Substitutions in an antibody Fv modelled against a bacterial transcriptional regulator

Target, a bacterial transcriptional regulator: MSEPFKQIAELDRLVHDSSRLAILTALAACTSADFLYLASLTGLSKGNLSSHLSKLEAGGLITIEKRFLGKKPNTLVSLTPEGRTAIDKHWGELERLRQDSASWRQ

Starting Fv, numbered sequentially along each chain: VH: EVQLVESGGGVVQPGRSLRLSCAASGFTFSDYDMHWVRQAPGKGPEWVAVIDDDGSSTHSADSVKGRFTISRDNSFNTLYLQMNSLGPEDTAVYYCARDLYDYESFRYLDGIDFWGQGTLVTVSS VL: QSVLTQPPSVSGAPGQRVTISCTGSSSNIGGGNFVHWYQQLPGRAPKLLIFDDNKRPSGVPDRFSGSKSGTSASLAITGLQTEDEAYYYCQSAYGNTNELVFGGGTKVTVL

Predicted complex (target, then binder):
Amino acid sequence: MSEPFKQIAELDRLVHDSSRLAILTALAACTSADFLYLASLTGLSKGNLSSHLSKLEAGGLITIEKRFLGKKPNTLVSLTPEGRTAIDKHWGELERLRQDSASWRQ
Amino acid sequence: EVQLVESGGGVVQPGRSLRLSCAASGFTFSDYDMHWVRQAPGKGPEWVAVIDDDGSSTHSADSVKGRFTISRDNSFNTLYLQMNSLGPEDTAVYYCARDLYDYESFRYLDGIDFWGQGTLVTVSS
Amino acid sequence: QSVLTQPPSVSGAPGQRVTISCTGSSSNIGGGNFVHWYQQLPGRAPKLLIFDDNKRPSGVPDRFSGSKSGTSASLAITGLQTEDEAYYYCQSAYGNTNELVFGGGTKVTVL
Repeated sequence: MSEPFKQIAELDRLVHDSSRLAILTALAACTSADFLYLASLTGLSKGNLSSHLSKLEAGGLITIEKRFLGKKPNTLVSLTPEGRTAIDKHWGELERLRQDSASWRQ
Repeated sequence: EVQLVESGGGVVQPGRSLRLSCAASGFTFSDYDMHWVRQAPGKGPEWVAVIDDDGSSTHSADSVKGRFTISRDNSFNTLYLQMNSLGPEDTAVYYCARDLYDYESFRYLDGIDFWGQGTLVTVSS
Repeated sequence: QSVLTQPPSVSGAPGQRVTISCTGSSSNIGGGNFVHWYQQLPGRAPKLLIFDDNKRPSGVPDRFSGSKSGTSASLAITGLQTEDEAYYYCQSAYGNTNELVFGGGTKVTVL
């Protein structure tokens, strides 16, 4: 039997942040998204989203393409293969912990 | 030269309405999100509202939600703040403010890069 | 009470170093939000002094520097000059709203 409370404490902090988890989960569903669309989906402020995207990019979980739509700057955010592996692994870990917790409710 | 010039401030009685305007020049107004920020006498600034560059989305502080409406007219390079049901707690200098965007990194930063000179609103009986 | 806490005043002699603290919480500075600093001369509007935690806009002398750690930030002024006498405000945001949040301000006095 694993130690479920210790496993929760050891979750990857880059991925297990409410903002970054929302970002990665949204990208897992659509693979890539325009920055403003991500802001709308996640409800994060544009600056908070920018900060979290920088952390995810530094961790190799996303790529950011700087582009112009007309004269206006825009960014396209894409999930890397490493990012897809990380978010799939993370949800798998959470699912196992949730299943294990069913035995605690006696 | 970037300029933001607010107008429409004054002394009003509680419960009244006032509309502020901000004339923008020296930059492409329609490229920038814009804010209103207020500063009560002797206090730090307090954020009031933001509007996206094309006017499609707005957000307001809880303290003014439902009473104040931010809007813009990009053809006249003008930002507005409609203030209804004014109370004494709304007494402040109101600043028109340009959203901070870093063109080197292509990032919004949740900040302000230029402030107008402000217009005083006093709510007094 | 301001959301971000700053000391009400600091002072130093010309040429000295002063620092201004900015204390927030996990919901603002500690939530992955940037910190910016503004200088407000008496009777004037605020002016951007430091952005993105530690970057200086063009025209701001390098004697001004910023840092952020955990839920707090700090502005340092080295080589203090008489024209540095002003109010200084820190600013951050809540990541789950579009609200900008400010400190109450610190008056810097040059002795």

All structures and binding effects here were computed, not measured, and would need testing at the bench.

1. Light-chain F34->N, in CDR-L1, was computed to be strongly unfavorable relative to the starting design. The phenylalanine had rested on the target's helical residues G47, S50 and S51, whereas asparagine made only a hydrogen bond to S51. Heavy-chain F106 and Y108 also lost contact with target T75 and L36, respectively. A small polar group probably could not replace the ring's broad coverage.

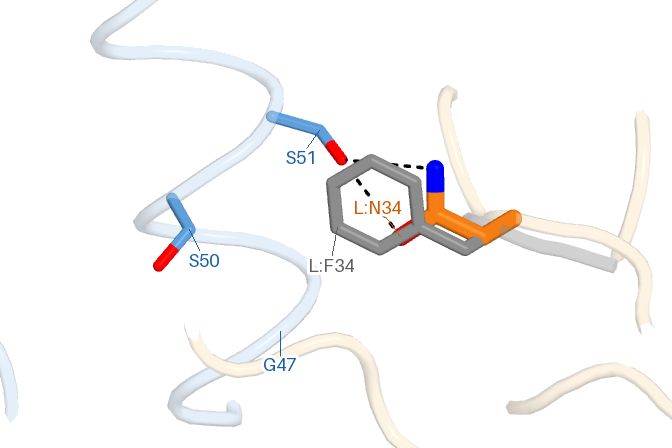
Light-chain F34->N beside target G47, S50 and S51, with the old side chain gray, the new one orange and target residues blue. In every panel, a dashed line is a polar contact in that particular model; only those that persist from model to model count as bonds in the text.

2. Heavy-chain Y101->V, in CDR-H3, came out far behind in the prediction. The tyrosine had packed against target P73, a common pairing of aromatic ring and proline. The mutant could not be placed reliably on the target, so contacts could not show what went wrong.

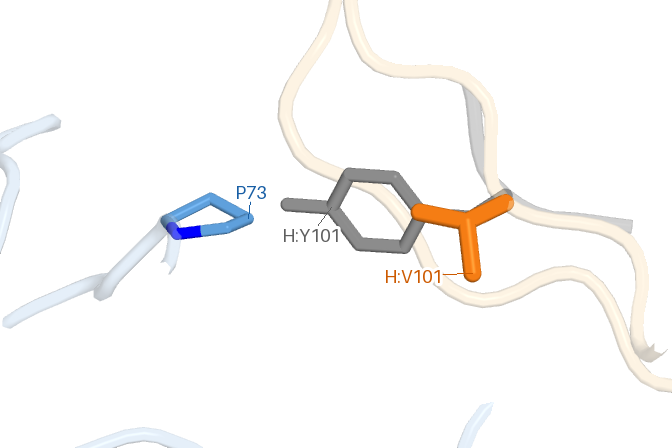
Heavy-chain Y101->V near target P73.

3. Heavy-chain S105->N (CDR-H3), light-chain F34->W and light-chain T97->H (CDR-L3) were together predicted to be beneficial. Tryptophan kept the packing on target G47 and S51, gave up that on S50, and added a hydrogen bond to the G47 backbone, as its indole NH allows. N105 only grazed target K66, like the serine before it, and H97 lost a faint contact with target S45. The tryptophan was the likeliest contributor, though it was not tested alone. This mutant became the current lead.

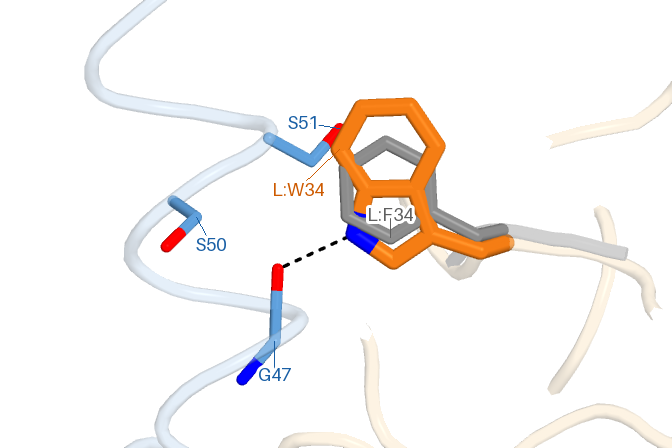
Light-chain F34->W with target G47, S50 and S51.

4. Heavy-chain S30->W (CDR-H1), heavy-chain F106->Y (CDR-H3) and light-chain W34->P made a mutant far inferior to the current lead by the score. Proline barely reached target S51 and lost both the packing and the hydrogen bond at G47. Y106 kept target K66 and F68 but lost P73 and T75, while W30 found no stable partner. Contacts weakened at both aromatic sites, so no single substitution could be blamed.

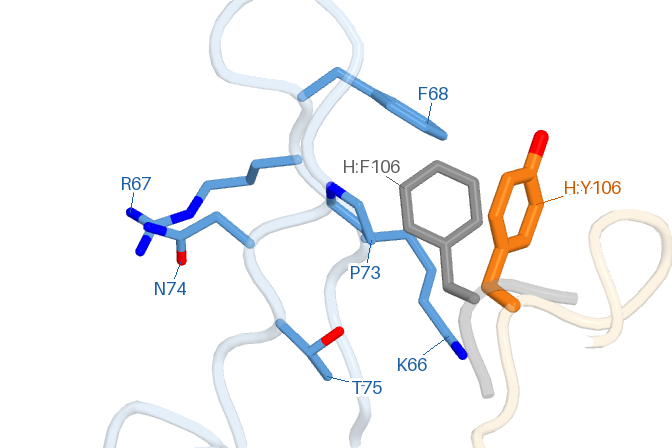
Heavy-chain F106->Y among target K66, R67, F68, P73, N74 and T75.

5. Light-chain A93->V, in CDR-L3, was predicted to be deleterious. Alanine had made no lasting target contact, and valine merely brushed target S45. Nearby, light-chain N33 gained packing on target N48, but light-chain G32 lost its backbone hydrogen bond to that residue. The branched side chain may have nudged CDR-L1 out of position.

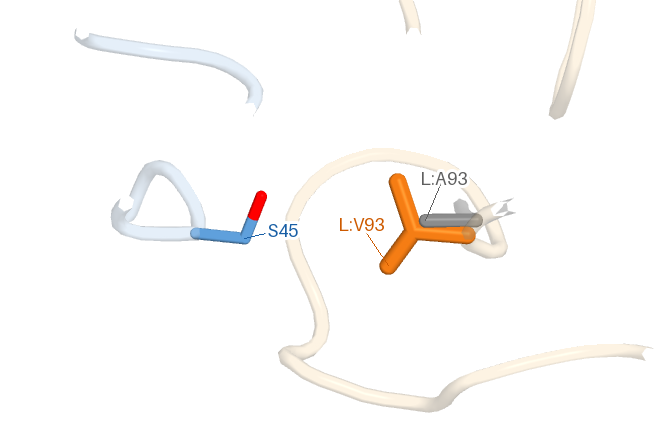
Light-chain A93->V near target S45.

6. Heavy-chain Y103->L (CDR-H3) with light-chain N96->Q and N98->H (both CDR-L3) was predicted to be neutral. Leucine packed on target P73 as tyrosine had. Q96 traded a faint contact with target G43 for a hydrogen bond to S19, and H98 kept the packing on target S45 while bonding to the G43 backbone. The added hydrogen bonds brought no net gain, perhaps because such groups bond equally well to water. The current lead stayed.

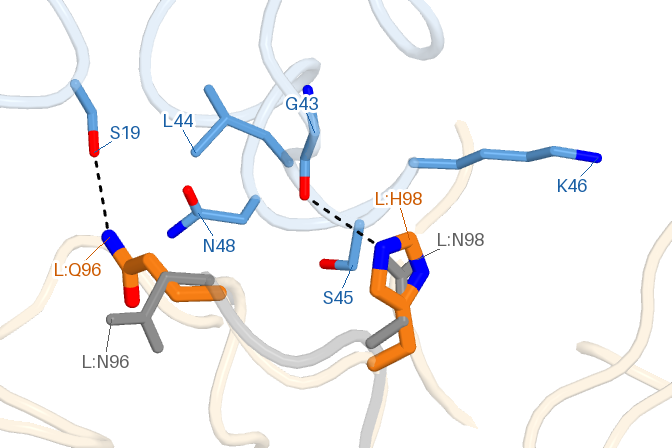
Light-chain N98->H and N96->Q with target S19, G43, L44, S45, K46 and N48.

7. Light-chain G32->F, in CDR-L1, came out ahead in the prediction. Glycine had offered only backbone hydrogen bonds to target N48 and S51. Phenylalanine preserved both and laid its ring against target H52 and K55. An aromatic face suits a histidine ring and the aliphatic stem of a lysine, and this extra packing probably explained the gain. The mutant became the current lead.

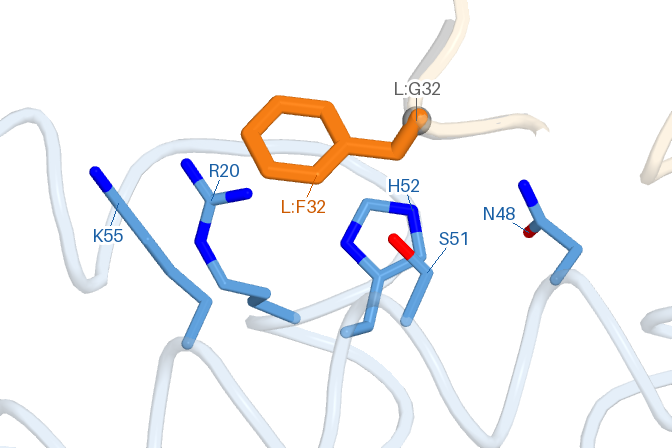
Light-chain G32->F with target R20, N48, S51, H52 and K55.

8. Heavy-chain L109->T and D110->R (both CDR-H3), combined with light-chain N98->D, were computed to be highly unfavorable. No dependable pose emerged. In the current lead, L109 had grazed target G47 and N98 had packed on target S45, while D110 had hydrogen-bonded to S45 and the backbone of G47 and N48. A carboxylate suits the exposed backbone NH groups at the start of a helix, and arginine does not. The charge reversal was therefore the main suspect, though it was not isolated.

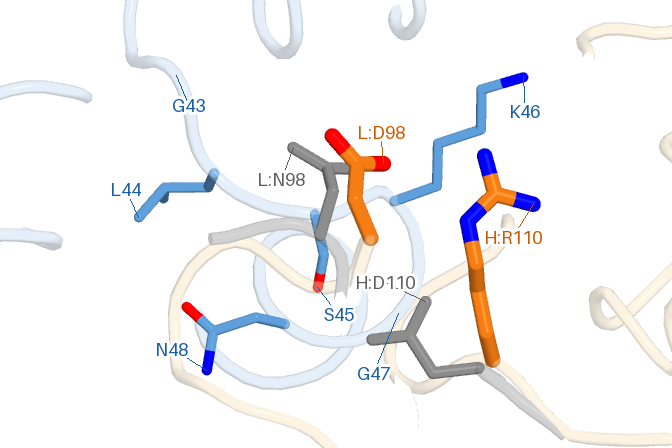
Heavy-chain D110->R and light-chain N98->D, laid onto the earlier design's pose, with target G43 through N48.

9. Heavy-chain F106->G was inferior by the score. The ring had spanned target K66, F68, P73 and T75 on the strands, and glycine left only a backbone hydrogen bond to K66. Neighboring contacts shifted too: heavy-chain Y101 and Y103 gained packing on target K72, while heavy-chain D53 lost its salt bridge to that lysine. The phenylalanine appeared both to cover this surface and to steady the surrounding loops.

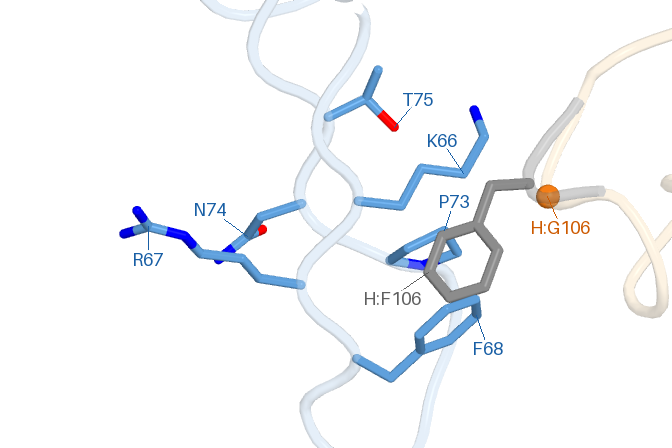
Heavy-chain F106->G among target K66, R67, F68, P73, N74 and T75.

10. Heavy-chain L109->V with light-chain F32->H and N98->D came out level with the current lead in the prediction and was not carried forward. Histidine reproduced the phenylalanine's backbone bonds and its packing on target H52 and K55, suggesting that another flat ring could serve. V109 still just grazed target G47, D98 had only faint contacts with target S45 and K46, and light-chain W34 gained a hydrogen bond to target S50. Tolerance of N98->D here made it a less likely culprit in mutant 8.

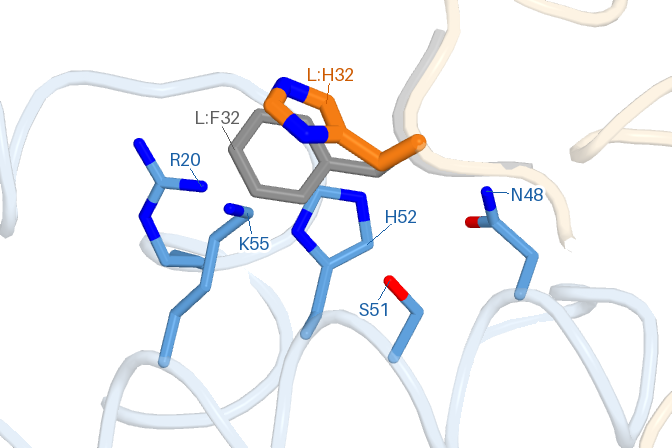
Light-chain F32->H with target R20, N48, S51, H52 and K55.

11. Heavy-chain D33->A, in CDR-H1, was predicted to be strongly deleterious. The aspartate had formed a salt bridge with target K46, and alanine made no sustained contact. Heavy-chain D52 also paired with that lysine, but apparently could not compensate for the missing charge.

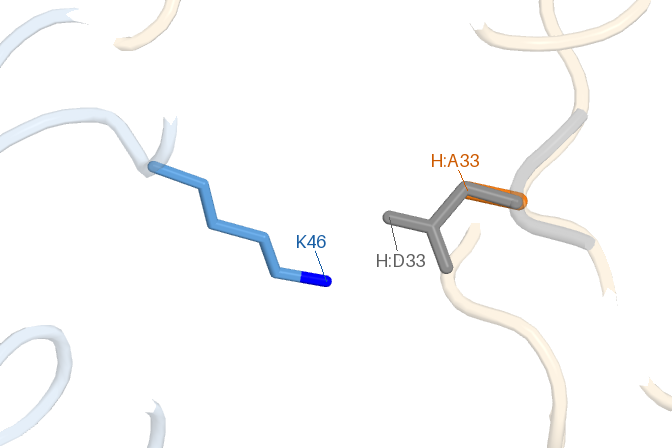
Heavy-chain D33->A near target K46.

12. Heavy-chain D53->R (CDR-H2) with light-chain N33->Q (CDR-L1) and W34->Y came out behind in the prediction. Arginine gave up the salt bridge to target K72, as expected for like charges, although heavy-chain D31 formed one instead. Q33 packed on target N48 but lost the hydrogen bond to it. Y34 still covered target G47 and S51, with its hydrogen bond going to the backbone of S51 instead of G47. Any of these changes could have contributed.

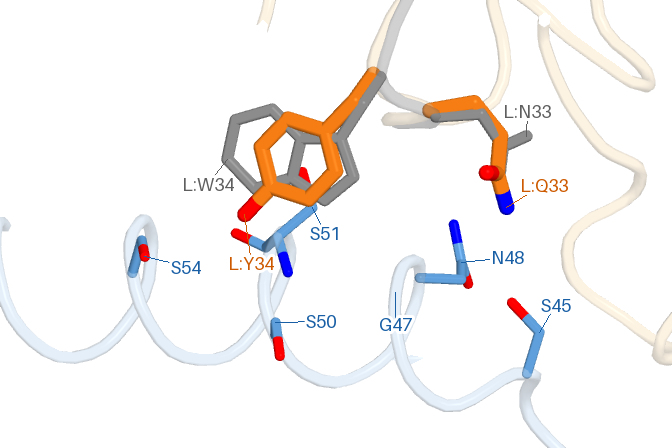
Light-chain W34->Y and N33->Q with target S45, G47, N48, S50, S51 and S54.

13. Heavy-chain R107->Q, in CDR-H3, was computed to be unfavorable. Arginine had packed on target S50, whereas the shorter glutamine only skimmed S50 and S54. Heavy-chain Y108 lost its backbone bond to target S50, and heavy-chain Y101 and F106 lost target P73 and T75, respectively. Heavy-chain N105 gained a backbone bond to target K66. The long side chain may have helped seat the whole loop.

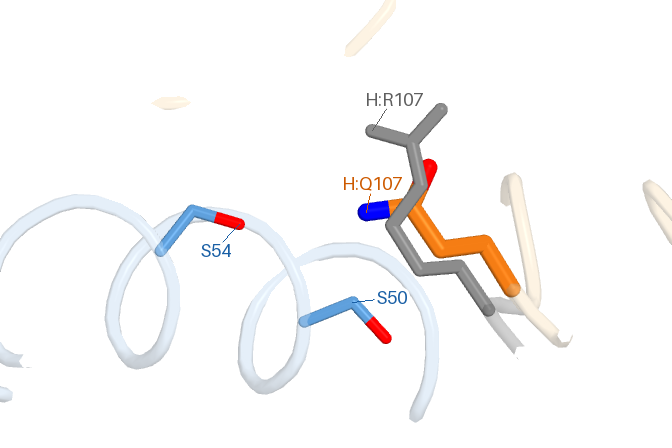
Heavy-chain R107->Q near target S50 and S54.

14. Heavy-chain Y101->V and D110->Q with light-chain F32->S were markedly inferior by the score. Q110 kept the packing on target G47 but none of the aspartate's hydrogen bonds. S32 retained target S51 and K55 but lost N48 and H52, and light-chain G31 and N33 also lost their bonds to target N48. The unraveling of this polar network was a plausible cause. V101 still packed on target P73, so simple loss of that contact might not explain mutant 2.

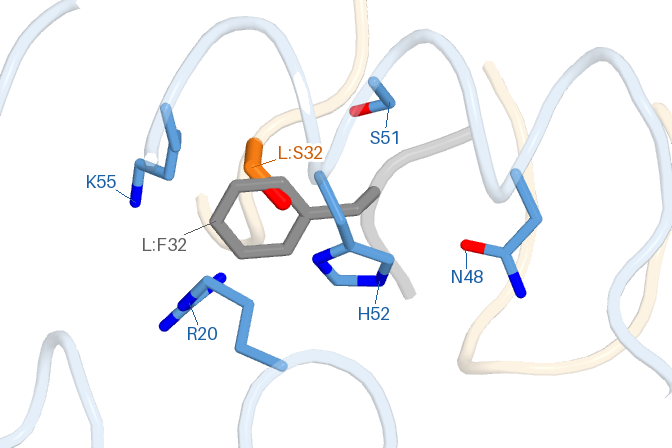
Light-chain F32->S with target R20, N48, S51, H52 and K55.

15. Heavy-chain D33->A and Y101->R with light-chain N33->S were predicted to be severely deleterious. The original residues had engaged target K46, P73 and N48, respectively, and the mutant had no trustworthy pose. Since heavy-chain D33->A had been very costly alone, the effects of the other substitutions remained unresolved.

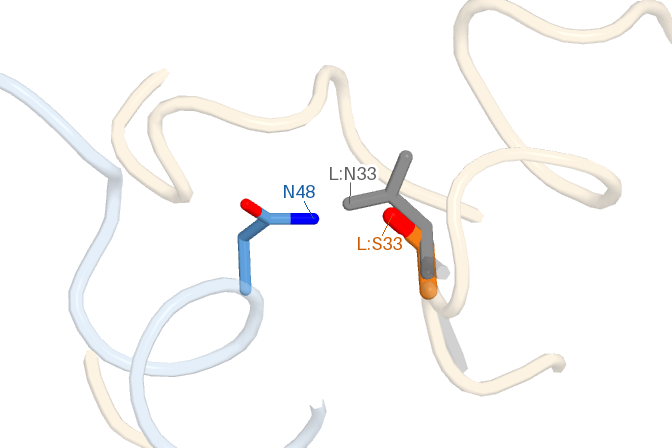
Light-chain N33->S, laid onto the earlier design's pose, near target N48.

16. Heavy-chain Y101->V, F106->L and D110->S fell far behind in the prediction. Valine still met target P73, and leucine kept all of the phenylalanine's partners. Serine, however, barely reached target G47 and lost the aspartate's hydrogen bonds, while heavy-chain D52 lost its salt bridge to target K46. D110->S was a likely contributor, but Y101->V had already done very poorly alone.

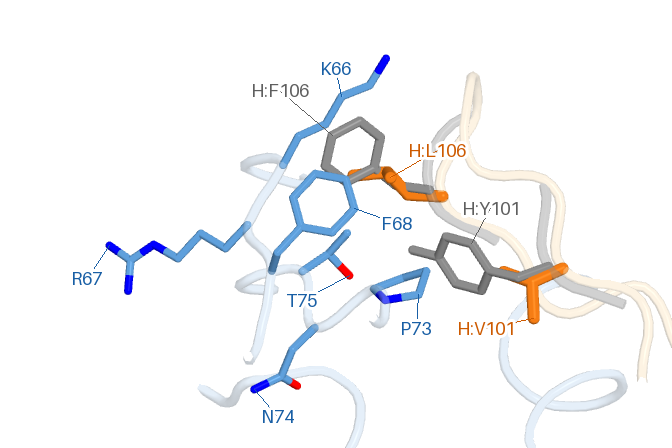
Heavy-chain F106->L and Y101->V among target K66, R67, F68, P73, N74 and T75.

17. Heavy-chain D31->Q, in CDR-H1, was predicted to be neutral, and the current lead was kept. Aspartate had only brushed target K72, and glutamine brushed K71 and K72. The charge at this peripheral position seemed dispensable.

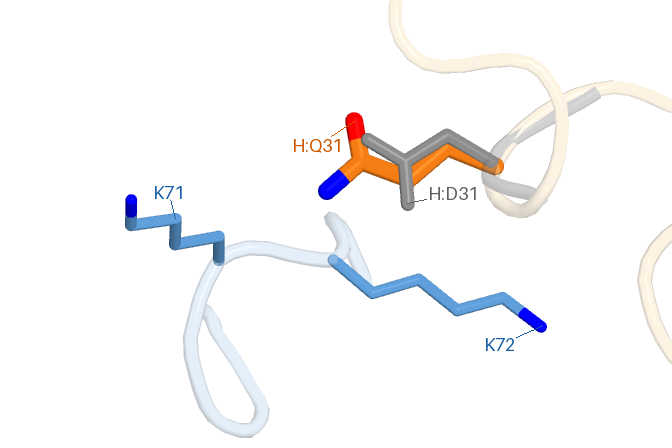
Heavy-chain D31->Q near target K71 and K72.

The best design was mutant 7, carrying heavy-chain S105->N and light-chain G32->F, F34->W and T97->H. It was superior to the starting design by the score, and its interface was modelled with confidence.

Final sequence: VH: EVQLVESGGGVVQPGRSLRLSCAASGFTFSDYDMHWVRQAPGKGPEWVAVIDDDGSSTHSADSVKGRFTISRDNSFNTLYLQMNSLGPEDTAVYYCARDLYDYENFRYLDGIDFWGQGTLVTVSS VL: QSVLTQPPSVSGAPGQRVTISCTGSSSNIGGFNWVHWYQQLPGRAPKLLIFDDNKRPSGVPDRFSGSKSGTSASLAITGLQTEDEAYYYCQSAYGNHNELVFGGGTKVTVL

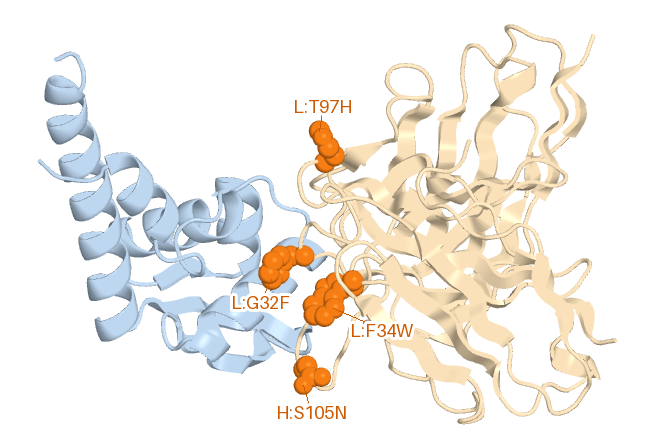
The final complex, with the target pale blue, the binder pale orange and side chains that differ from the start as orange spheres.

The predictions favored acidic side chains facing the target's lysines: heavy-chain D33 and D52 at K46, and, less certainly, heavy-chain D53 at K72. They also favored heavy-chain D110 against target S45, G47 and N48, although its replacements were only tested in combination. Along the same target helix, they favored rings at light-chain 32 and 34, with phenylalanine or histidine over H52 and K55 and tryptophan over G47 and S51. The CDR-L1 hydrogen bonds to target N48 were best left intact.

In CDR-H3, the predictions favored heavy-chain Y101 on target P73, a large hydrophobic residue such as F106 across the target's strands, and the long R107 on target S50. Heavy-chain Y108, which packed on target F35, L36 and K46, was never varied. The changes to avoid were removing the carboxylates at heavy-chain 33 or 110, replacing the key rings with small residues, and enlarging light-chain A93 to valine. Extra hydrogen bonds from CDR-L3 brought no predicted gain, whereas added aromatic packing that preserved the existing backbone bonds did.